# Substitutions in a minibinder against an archaeal Mvd1 C-terminal domain-containing protein

The target is the Mvd1 C-terminal domain-containing protein from a Nitrososphaerota archaeon.

Target sequence: MFAASAARSLVGGFSRLYAGEGDDSCYASRFADEKTMDLRMVIVPLPLRVRTEDAHREVETSPFFQARIRSAQKRCDEMEKAILGDDLQRVGELAEQDTLELHAITMTGADRLLLMTEDSIRIIRKVREMRADGLEAYFSMQTGPTVYINTSERHLERVINGVSRLGYRAYPSRVGGEARVTSEPTNGK

Starting minibinder sequence: QLELLSITERVESFERDGERYKAFTTEARFRDEDGNEIVLEDLDVAPENGSSPLSPLNAFIALVASR

Here is the predicted structure of the unmutated complex.
């Protein structure tokens, strides 16, 4: 493995990550700017318990590895189309599918990692309740246990309140533009 | 408000059943308003000629860094 300081996180907008050839190559390519879709994210941080550098070995050893790869590749195309079509519901559904698939393969790898926690599941269940109440709310997790909630500006405050009432801290966010050094203080909340 | 402390991005190649894949990891560390450190992590795996959407973590890092 080669550790590379790649600025793929600083591209901004809606991007795809391309693997490319060579052991240490990858790049991000923006396919839409941050204004293409009114996407807000609520970040609900939870303490990390398992290091991610070990998680990829669980993916390799899962009996569902090939199914995950095929599904994820197909979902990447569908996600791009949903974003370009400004279809928040479809984006949300795809993000939830991707989350559950990733955790299914890490749970079925050789070490049977449980990257979700009780708190992760409680927040996910709250997201489903909020959606049943008519809110645009769709969960996403990377390796977790932190949960991201995809929503729109109009429902952002209600989503934040929903998770805050469970006792969790919530940080609103949105898709950012290309990174740069700011010269002025911000009053972000 | 979260203050970005560090970003670590890694790529690791591996092979299974004669096909090549890459695992992409991102680790971002932030400090919260109480002085506690928050660590956010992400993992993506794709075939060598494949792709994935950039994760919400990468988008959030870009937003914080752009401020």
């Amino acid at each position: 493995m080669f550790a590379a300081s790649a600025a793929r996180s600083l591209v901004g907008g809606f991007s795809r990550l391309y693997a490319g050839e060579g052991d240490d190559s990858c790049y991000a390519s923006r396919f839409a700017d941050e204004k293409t879709m009114d996407l807000r994210m609520v970040i609900v941080p939870l303490p990390l318990r398992v290091r991610t550098e070990d998680a990829h070995r669980e993916v390799e050893t899962s009996p569902f590895f090939q199914a995950r790869i095929r599904s994820a590749q197909k979902r990447c195309d569908e996600m791009e189309k949903a974003i370009l079509g400004d279809d928040l519901q479809r984006v949300g559904e795809l993000a939830e599918q991707d989350t559950l698939e990733l955790h299914a393969i890490t749970m079925t790898g050789a070490d049977r990692l449980l990257l979700m926690t009780e708190d992760s599941i409680r927040i996910i269940r709250k997201v489903r309740e909020m959606r049943a109440d008519g809110l645009e709310a769709y969960f996403s997790m990377q390796t977790g246990p932190t949960v991201y909630i995809n929503t729109s500006e109009r429902h952002l405050e209600r989503v934040i309140n929903g998770v805050s009432r469970l006792g969790y801290r919530a940080y609103p966010s949105r898709v950012g533009g290309e990174a740069r050094v700011t010269s002025e203080p911000t009053n972000g909340k | 408000q979260l203050e970005l402390l560090s970003i670590t991005e890694r790529v690791e190649s591996f092979e299974r059943d004669g096909e090549r894949y890459k695992a992409f990891t991102t680790e971002a560390r932030f400090r919260d308003e109480d002085g506690n450190e928050i660590v956010l992590e992400d993992l993506d795996v794709a075939p060598e000629n494949g792709s994935s959407p950039l994760s919400p973590l990468n988008a959030f890092i870009a937003l914080v860094a752009s401020r």

All structures and effects on binding described here are computed, and none has been measured experimentally.

## R16->E/D42->T

This variant is predicted to bind about as well as its parent, the starting design, which is retained. In the binder's first strand, R16 hydrogen-bonds to the backbone of target E60 and S62 and rests against F65. Glutamate keeps the F65 contact but loses those bonds and brings a like charge near E60. In the third strand, threonine contacts target Q142 as aspartate did. The substitutions may each be harmless or may offset one another.

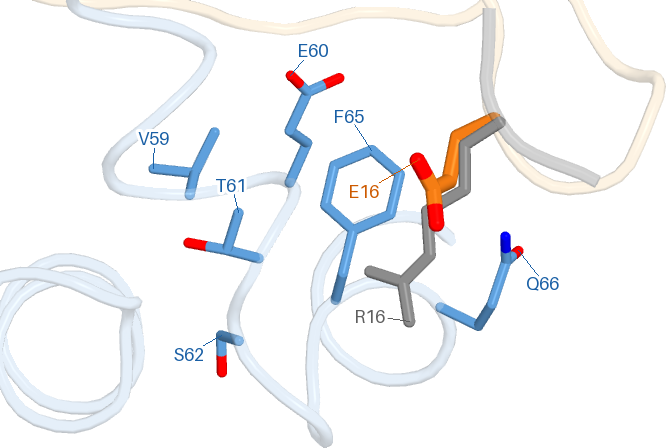
R16->E near target E60, S62 and F65, with the old side chain in gray, the new one in orange and target residues in blue. Here and below, any dashes link polar atoms that lie close in one sampled model; some don't hold up in repeat predictions, and the text doesn't count them.

## A65->E

Predicted binding is essentially unchanged by A65->E, and the parent stays. In the binder's helix, alanine only grazes target A179 and R180, while glutamate brushes S9 and L10. Such a peripheral position probably has room for a charged side chain but little to gain from it.

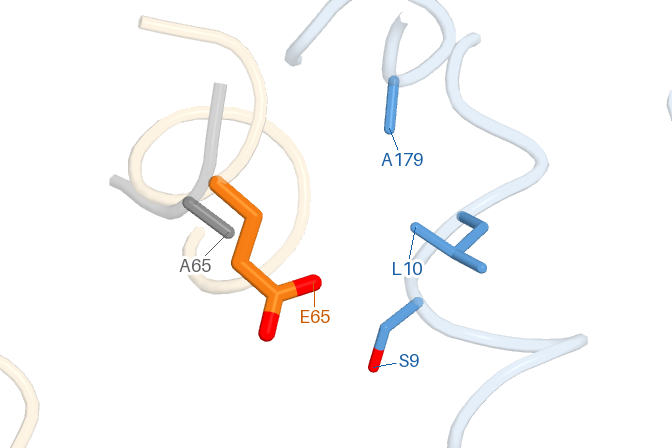
A65->E with target S9, L10 and A179.

## L54->D

L54->D has no appreciable effect on predicted binding and is not kept. In the loop before the binder's helix, both residues lie against target S15 and share a backbone hydrogen bond with it. Aspartate adds a further bond to S15, whose value may be cancelled by the cost of shedding water from a carboxylate.

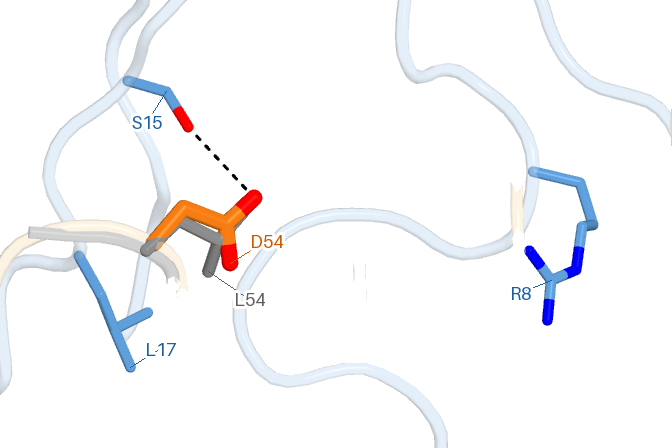
L54->D beside target R8, S15 and L17.

## L2->K/F14->L

Together these substitutions are predicted to diminish binding severely, so the parent stands. Near the binder's N-terminus, L2 lies against target Y171, and first-strand F14 lies against target E60 and F65. The variant cannot be placed reliably on the target, leaving its new contacts unknown. Charging a hydrophobic position and removing an aromatic ring could each be responsible.

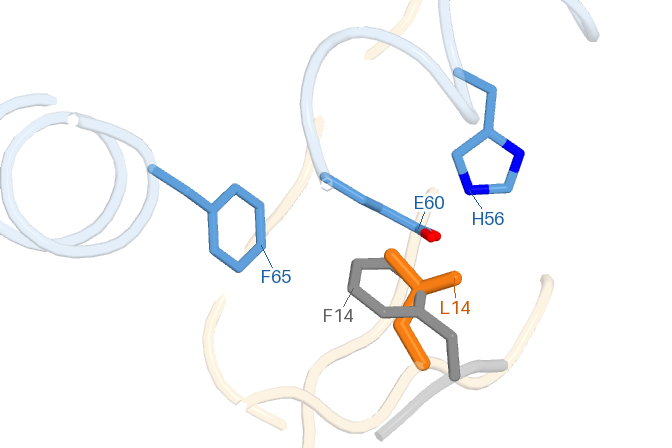
F14->L with target H56, E60 and F65.

## D42->S

D42->S is predicted to boost binding, and this variant becomes the parent. Serine, like aspartate, sits in the third strand against target Q142, so the contacts do not explain the gain. A small, neutral side chain may be easier to accommodate there. Threonine brought no net gain earlier, but it is bulkier and was accompanied by R16->E.

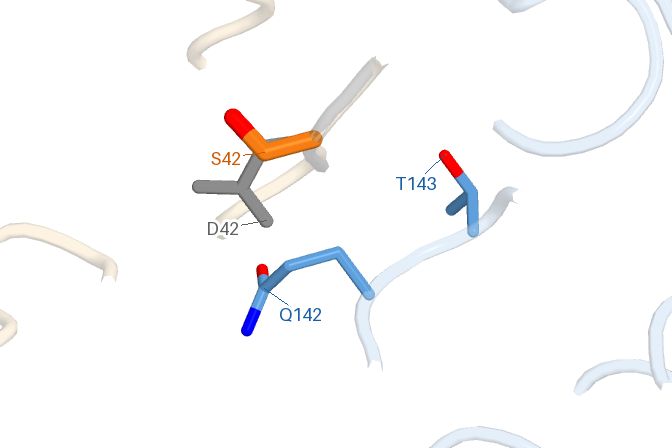
D42->S next to target Q142 and T143.

## E9->R

Reversing this first-strand charge is predicted to diminish binding, and E9 is retained. The glutamate contacts target A6 and R8 and hydrogen-bonds to S9, including its backbone. Arginine only skims A6, S9 and L17, and binder R10, F24 and T25 lose their contacts with target R8. Replacing a hydrogen-bond acceptor with a positive group near R8 plausibly loosens the whole patch.

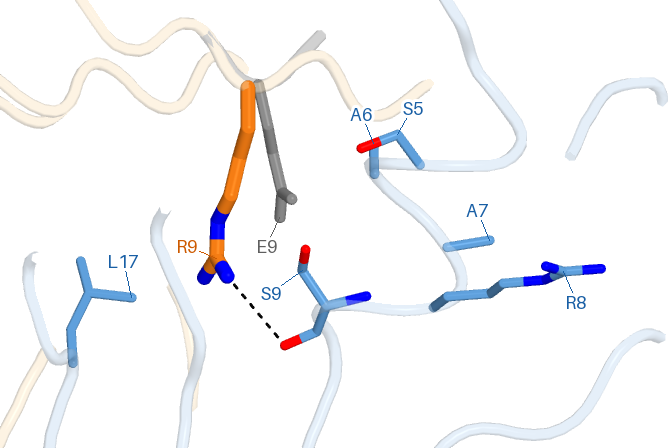
E9->R with target S5 through S9 and L17.

## E41->Q

With E41->Q, predicted binding holds steady, and the parent is unchanged. Glutamine preserves this third-strand position's hydrogen bonds to target T52 and its contact with L48. It no longer touches target R51, and binder V11 parts from target C26. The charge appears dispensable when an amide can bond to the same partner.

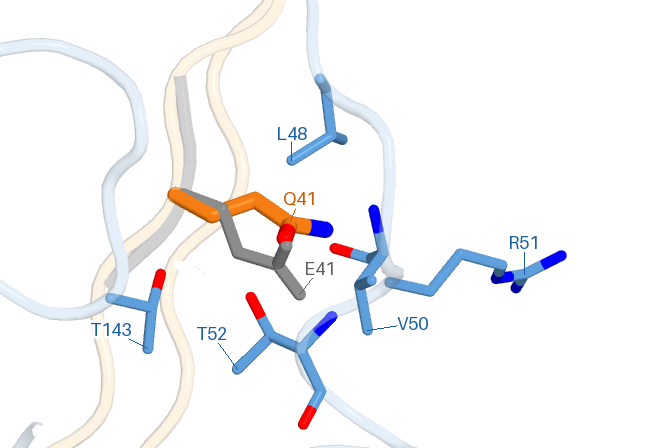
E41->Q among target L48, R51, T52 and T143.

## S13->Y/F14->N

A large loss of binding is predicted for this first-strand pair, which is discarded. Binder S13 scarcely reaches target D23, whereas tyrosine lies against G22 and D23. Asparagine at position 14 hydrogen-bonds to target E60 but gives up the phenylalanine's contact with F65. Binder R10 and T25 also lose backbone bonds to target R8, and V11 leaves C26. Both variants lacking F14 fare very poorly, suggesting that its ring matters, although neither isolates it.

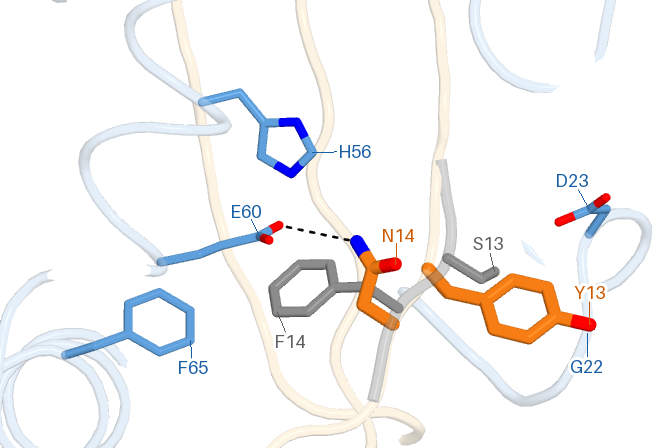
S13->Y/F14->N with target G22, D23, H56, E60 and F65.

## R10->L/E48->R

This combination is predicted to diminish binding and is not carried forward. First-strand L10 keeps the arginine's backbone bond to target R8 and adds contacts with M1, F2 and A3, while binder V45 gains contact with target F65. In the loop after the third strand, however, E48 lies against target G20 and E21 and shares a backbone bond with G20. R48 loses that bond and makes only glancing contact. The loosened loop may outweigh the added hydrophobic contacts, though the substitutions are not tested separately.

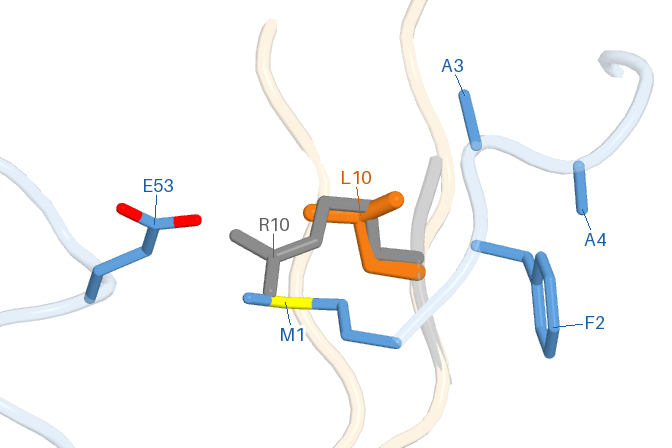
R10->L near target M1, F2, A3, A4 and E53.

## S52->A

Predicted binding stays about level with S52->A, so the parent keeps its serine. This loop residue bonds to target L17 backbone to backbone, an interaction that needs no hydroxyl and persists with alanine. Binder L43 gains a backbone bond to target Q142, without evident benefit.

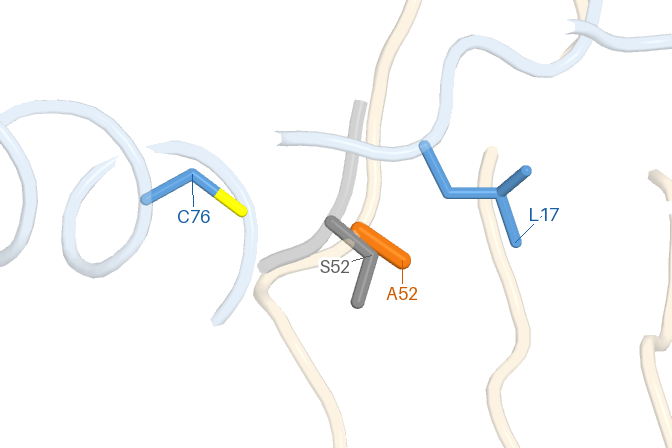
S52->A with target L17 and C76.

## S55->W

S55->W makes little difference to predicted binding and is set aside. Just before the binder's helix, serine touches target Q142, whereas tryptophan reaches M79. Meanwhile, binder R10, V11 and E12 lose contacts with target R8, C26 and H56, respectively. The large ring may gain hydrophobic contact at the price of shifting the first strand.

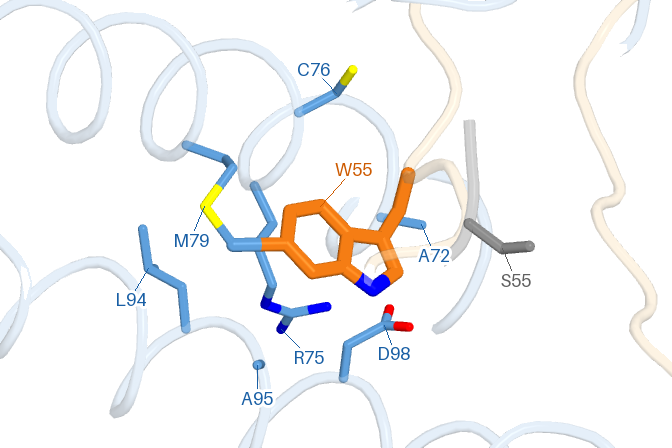
S55->W near target C76, M79, L94 and D98, with the old binder laid onto the new pose.

## L43->Y/L54->P

These substitutions are predicted to boost binding, and both pass into the new parent. In the third strand, L43 contacts target H56 and T143. Tyrosine lies against H56 and V59, hydrogen-bonds to E60 and makes a backbone bond to Q142, so its ring and polar tip seem suited to this mixed surface. In the loop, proline trades the leucine's contacts with target S15 and L17, including the S15 backbone bond, for contact with M79, and may stiffen the chain.

Binder S13 and K22 also engage target D23, while E12 leaves target H56 and R10 loses its bond to R8. The gain cannot be assigned to either substitution alone.

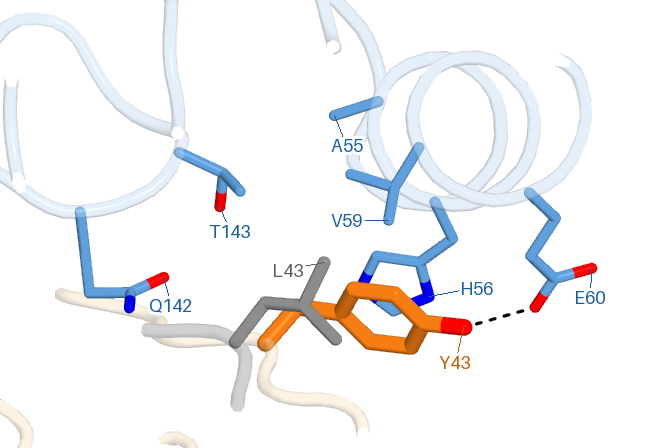
L43->Y with target H56, V59, E60, Q142 and T143.

## V45->E/P56->S

Binding is predicted to diminish sharply with V45->E/P56->S, and the parent is retained. Third-strand V45 sits against target F65 and I69. Glutamate keeps the I69 contact and forms a salt bridge with R68, but loses F65. At the start of the binder's helix, P56 nestles against target S140, M141, Q142 and Y148, whereas serine makes no lasting contact. Either loss of nonpolar packing could contribute, and the salt bridge does not make up the deficit.

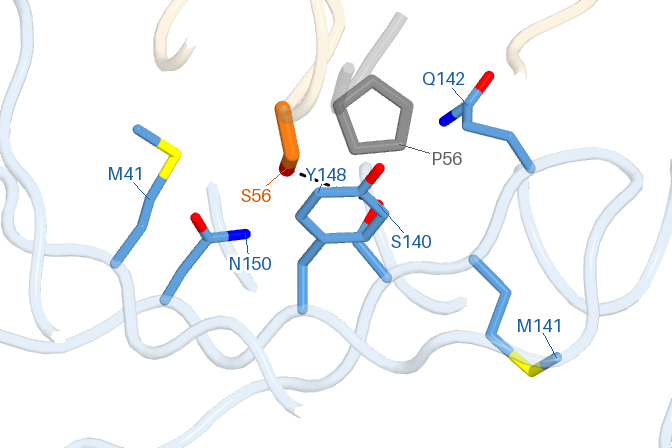
P56->S with target M41, S140, M141, Q142 and Y148.

## S52->A in the parent carrying Y43 and P54

In this background, S52->A is predicted to boost binding and is adopted. Serine and alanine both contact target L17 and share its backbone bond, but binder S13 now gains a backbone bond to target D23. The local contacts do not explain why a previously neutral substitution helps. Alanine may better suit the loop once proline occupies position 54.

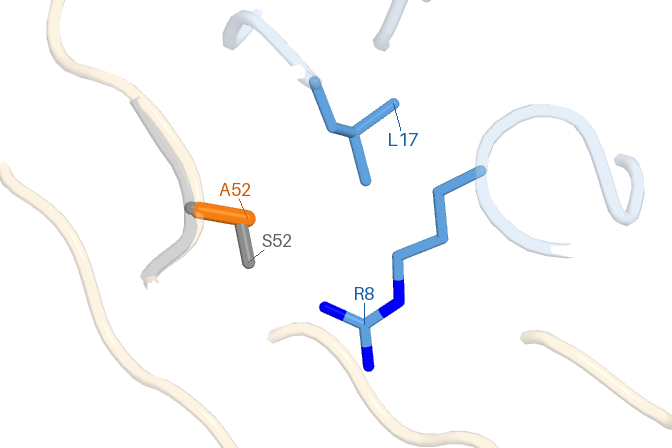
S52->A with target R8 and L17.

## E9->R/R16->H

The two first-strand substitutions are predicted to diminish binding, leaving the parent in place. Binder E9 touches target S5 and A6 and hydrogen-bonds to S9, whereas arginine keeps only A6. H16 retains contact with target F65 and a bond to the E60 backbone, but loses the bond to S62. Binder D32 and I38 gain contacts with target Y171, and S51 with Y18, while S13 loses its backbone-to-backbone bond with D23 and V64 leaves S173. Since E9->R is unfavorable alone, it may account for the loss here.

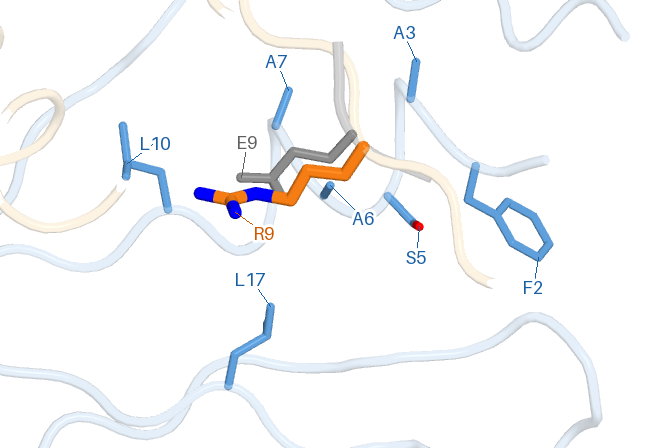
E9->R near target F2, S5, A6, L10 and L17.

## The resulting design

The best design carries D42->S/L43->Y/S52->A/L54->P. It is predicted to bind far better than the starting design, with a confidently modelled interface.

Final sequence: QLELLSITERVESFERDGERYKAFTTEARFRDEDGNEIVLESYDVAPENGSAPPSPLNAFIALVASR

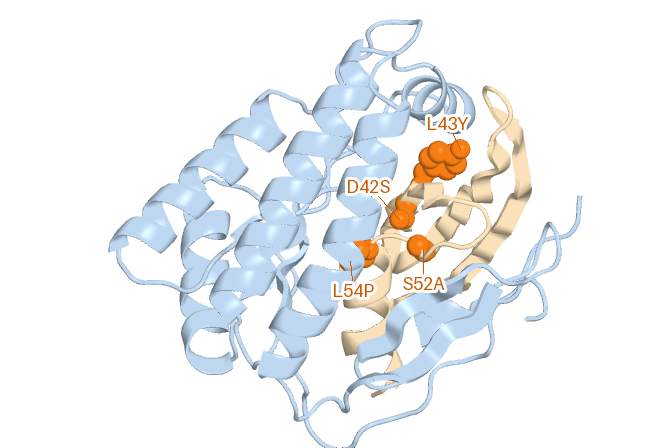
The final complex, with the target in pale blue, the binder in pale orange and side chains that differ from the start as orange spheres.

## What the predictions favor

The predictions favor nonpolar binder side chains on the target's hydrophobic patches: aromatic F14 and compact V45 against target F65, and P56 against target M141 and Y148. Tyrosine at binder position 43, bridging target H56, V59 and E60, is favored together with proline at 54 against M79. All of these inferences rest on paired substitutions.

Single substitutions support a small, neutral serine at binder position 42 beside target Q142, glutamate at 9 to hydrogen-bond with target S9, and, with Y43 and P54 present, alanine at 52 against target L17. The model also retains salt bridges from binder D32, E33 and D34 to target R169, although these are untested.

Binder positions 41, 55 and 65 tolerate the replacements tried. The changes to avoid are arginine at 9 and, less certainly, arginine at 48, lysine at 2, loss of the F14 ring, and polar residues at 45 or 56. A new hydrogen bond or salt bridge appears a poor exchange for established hydrophobic packing on this target.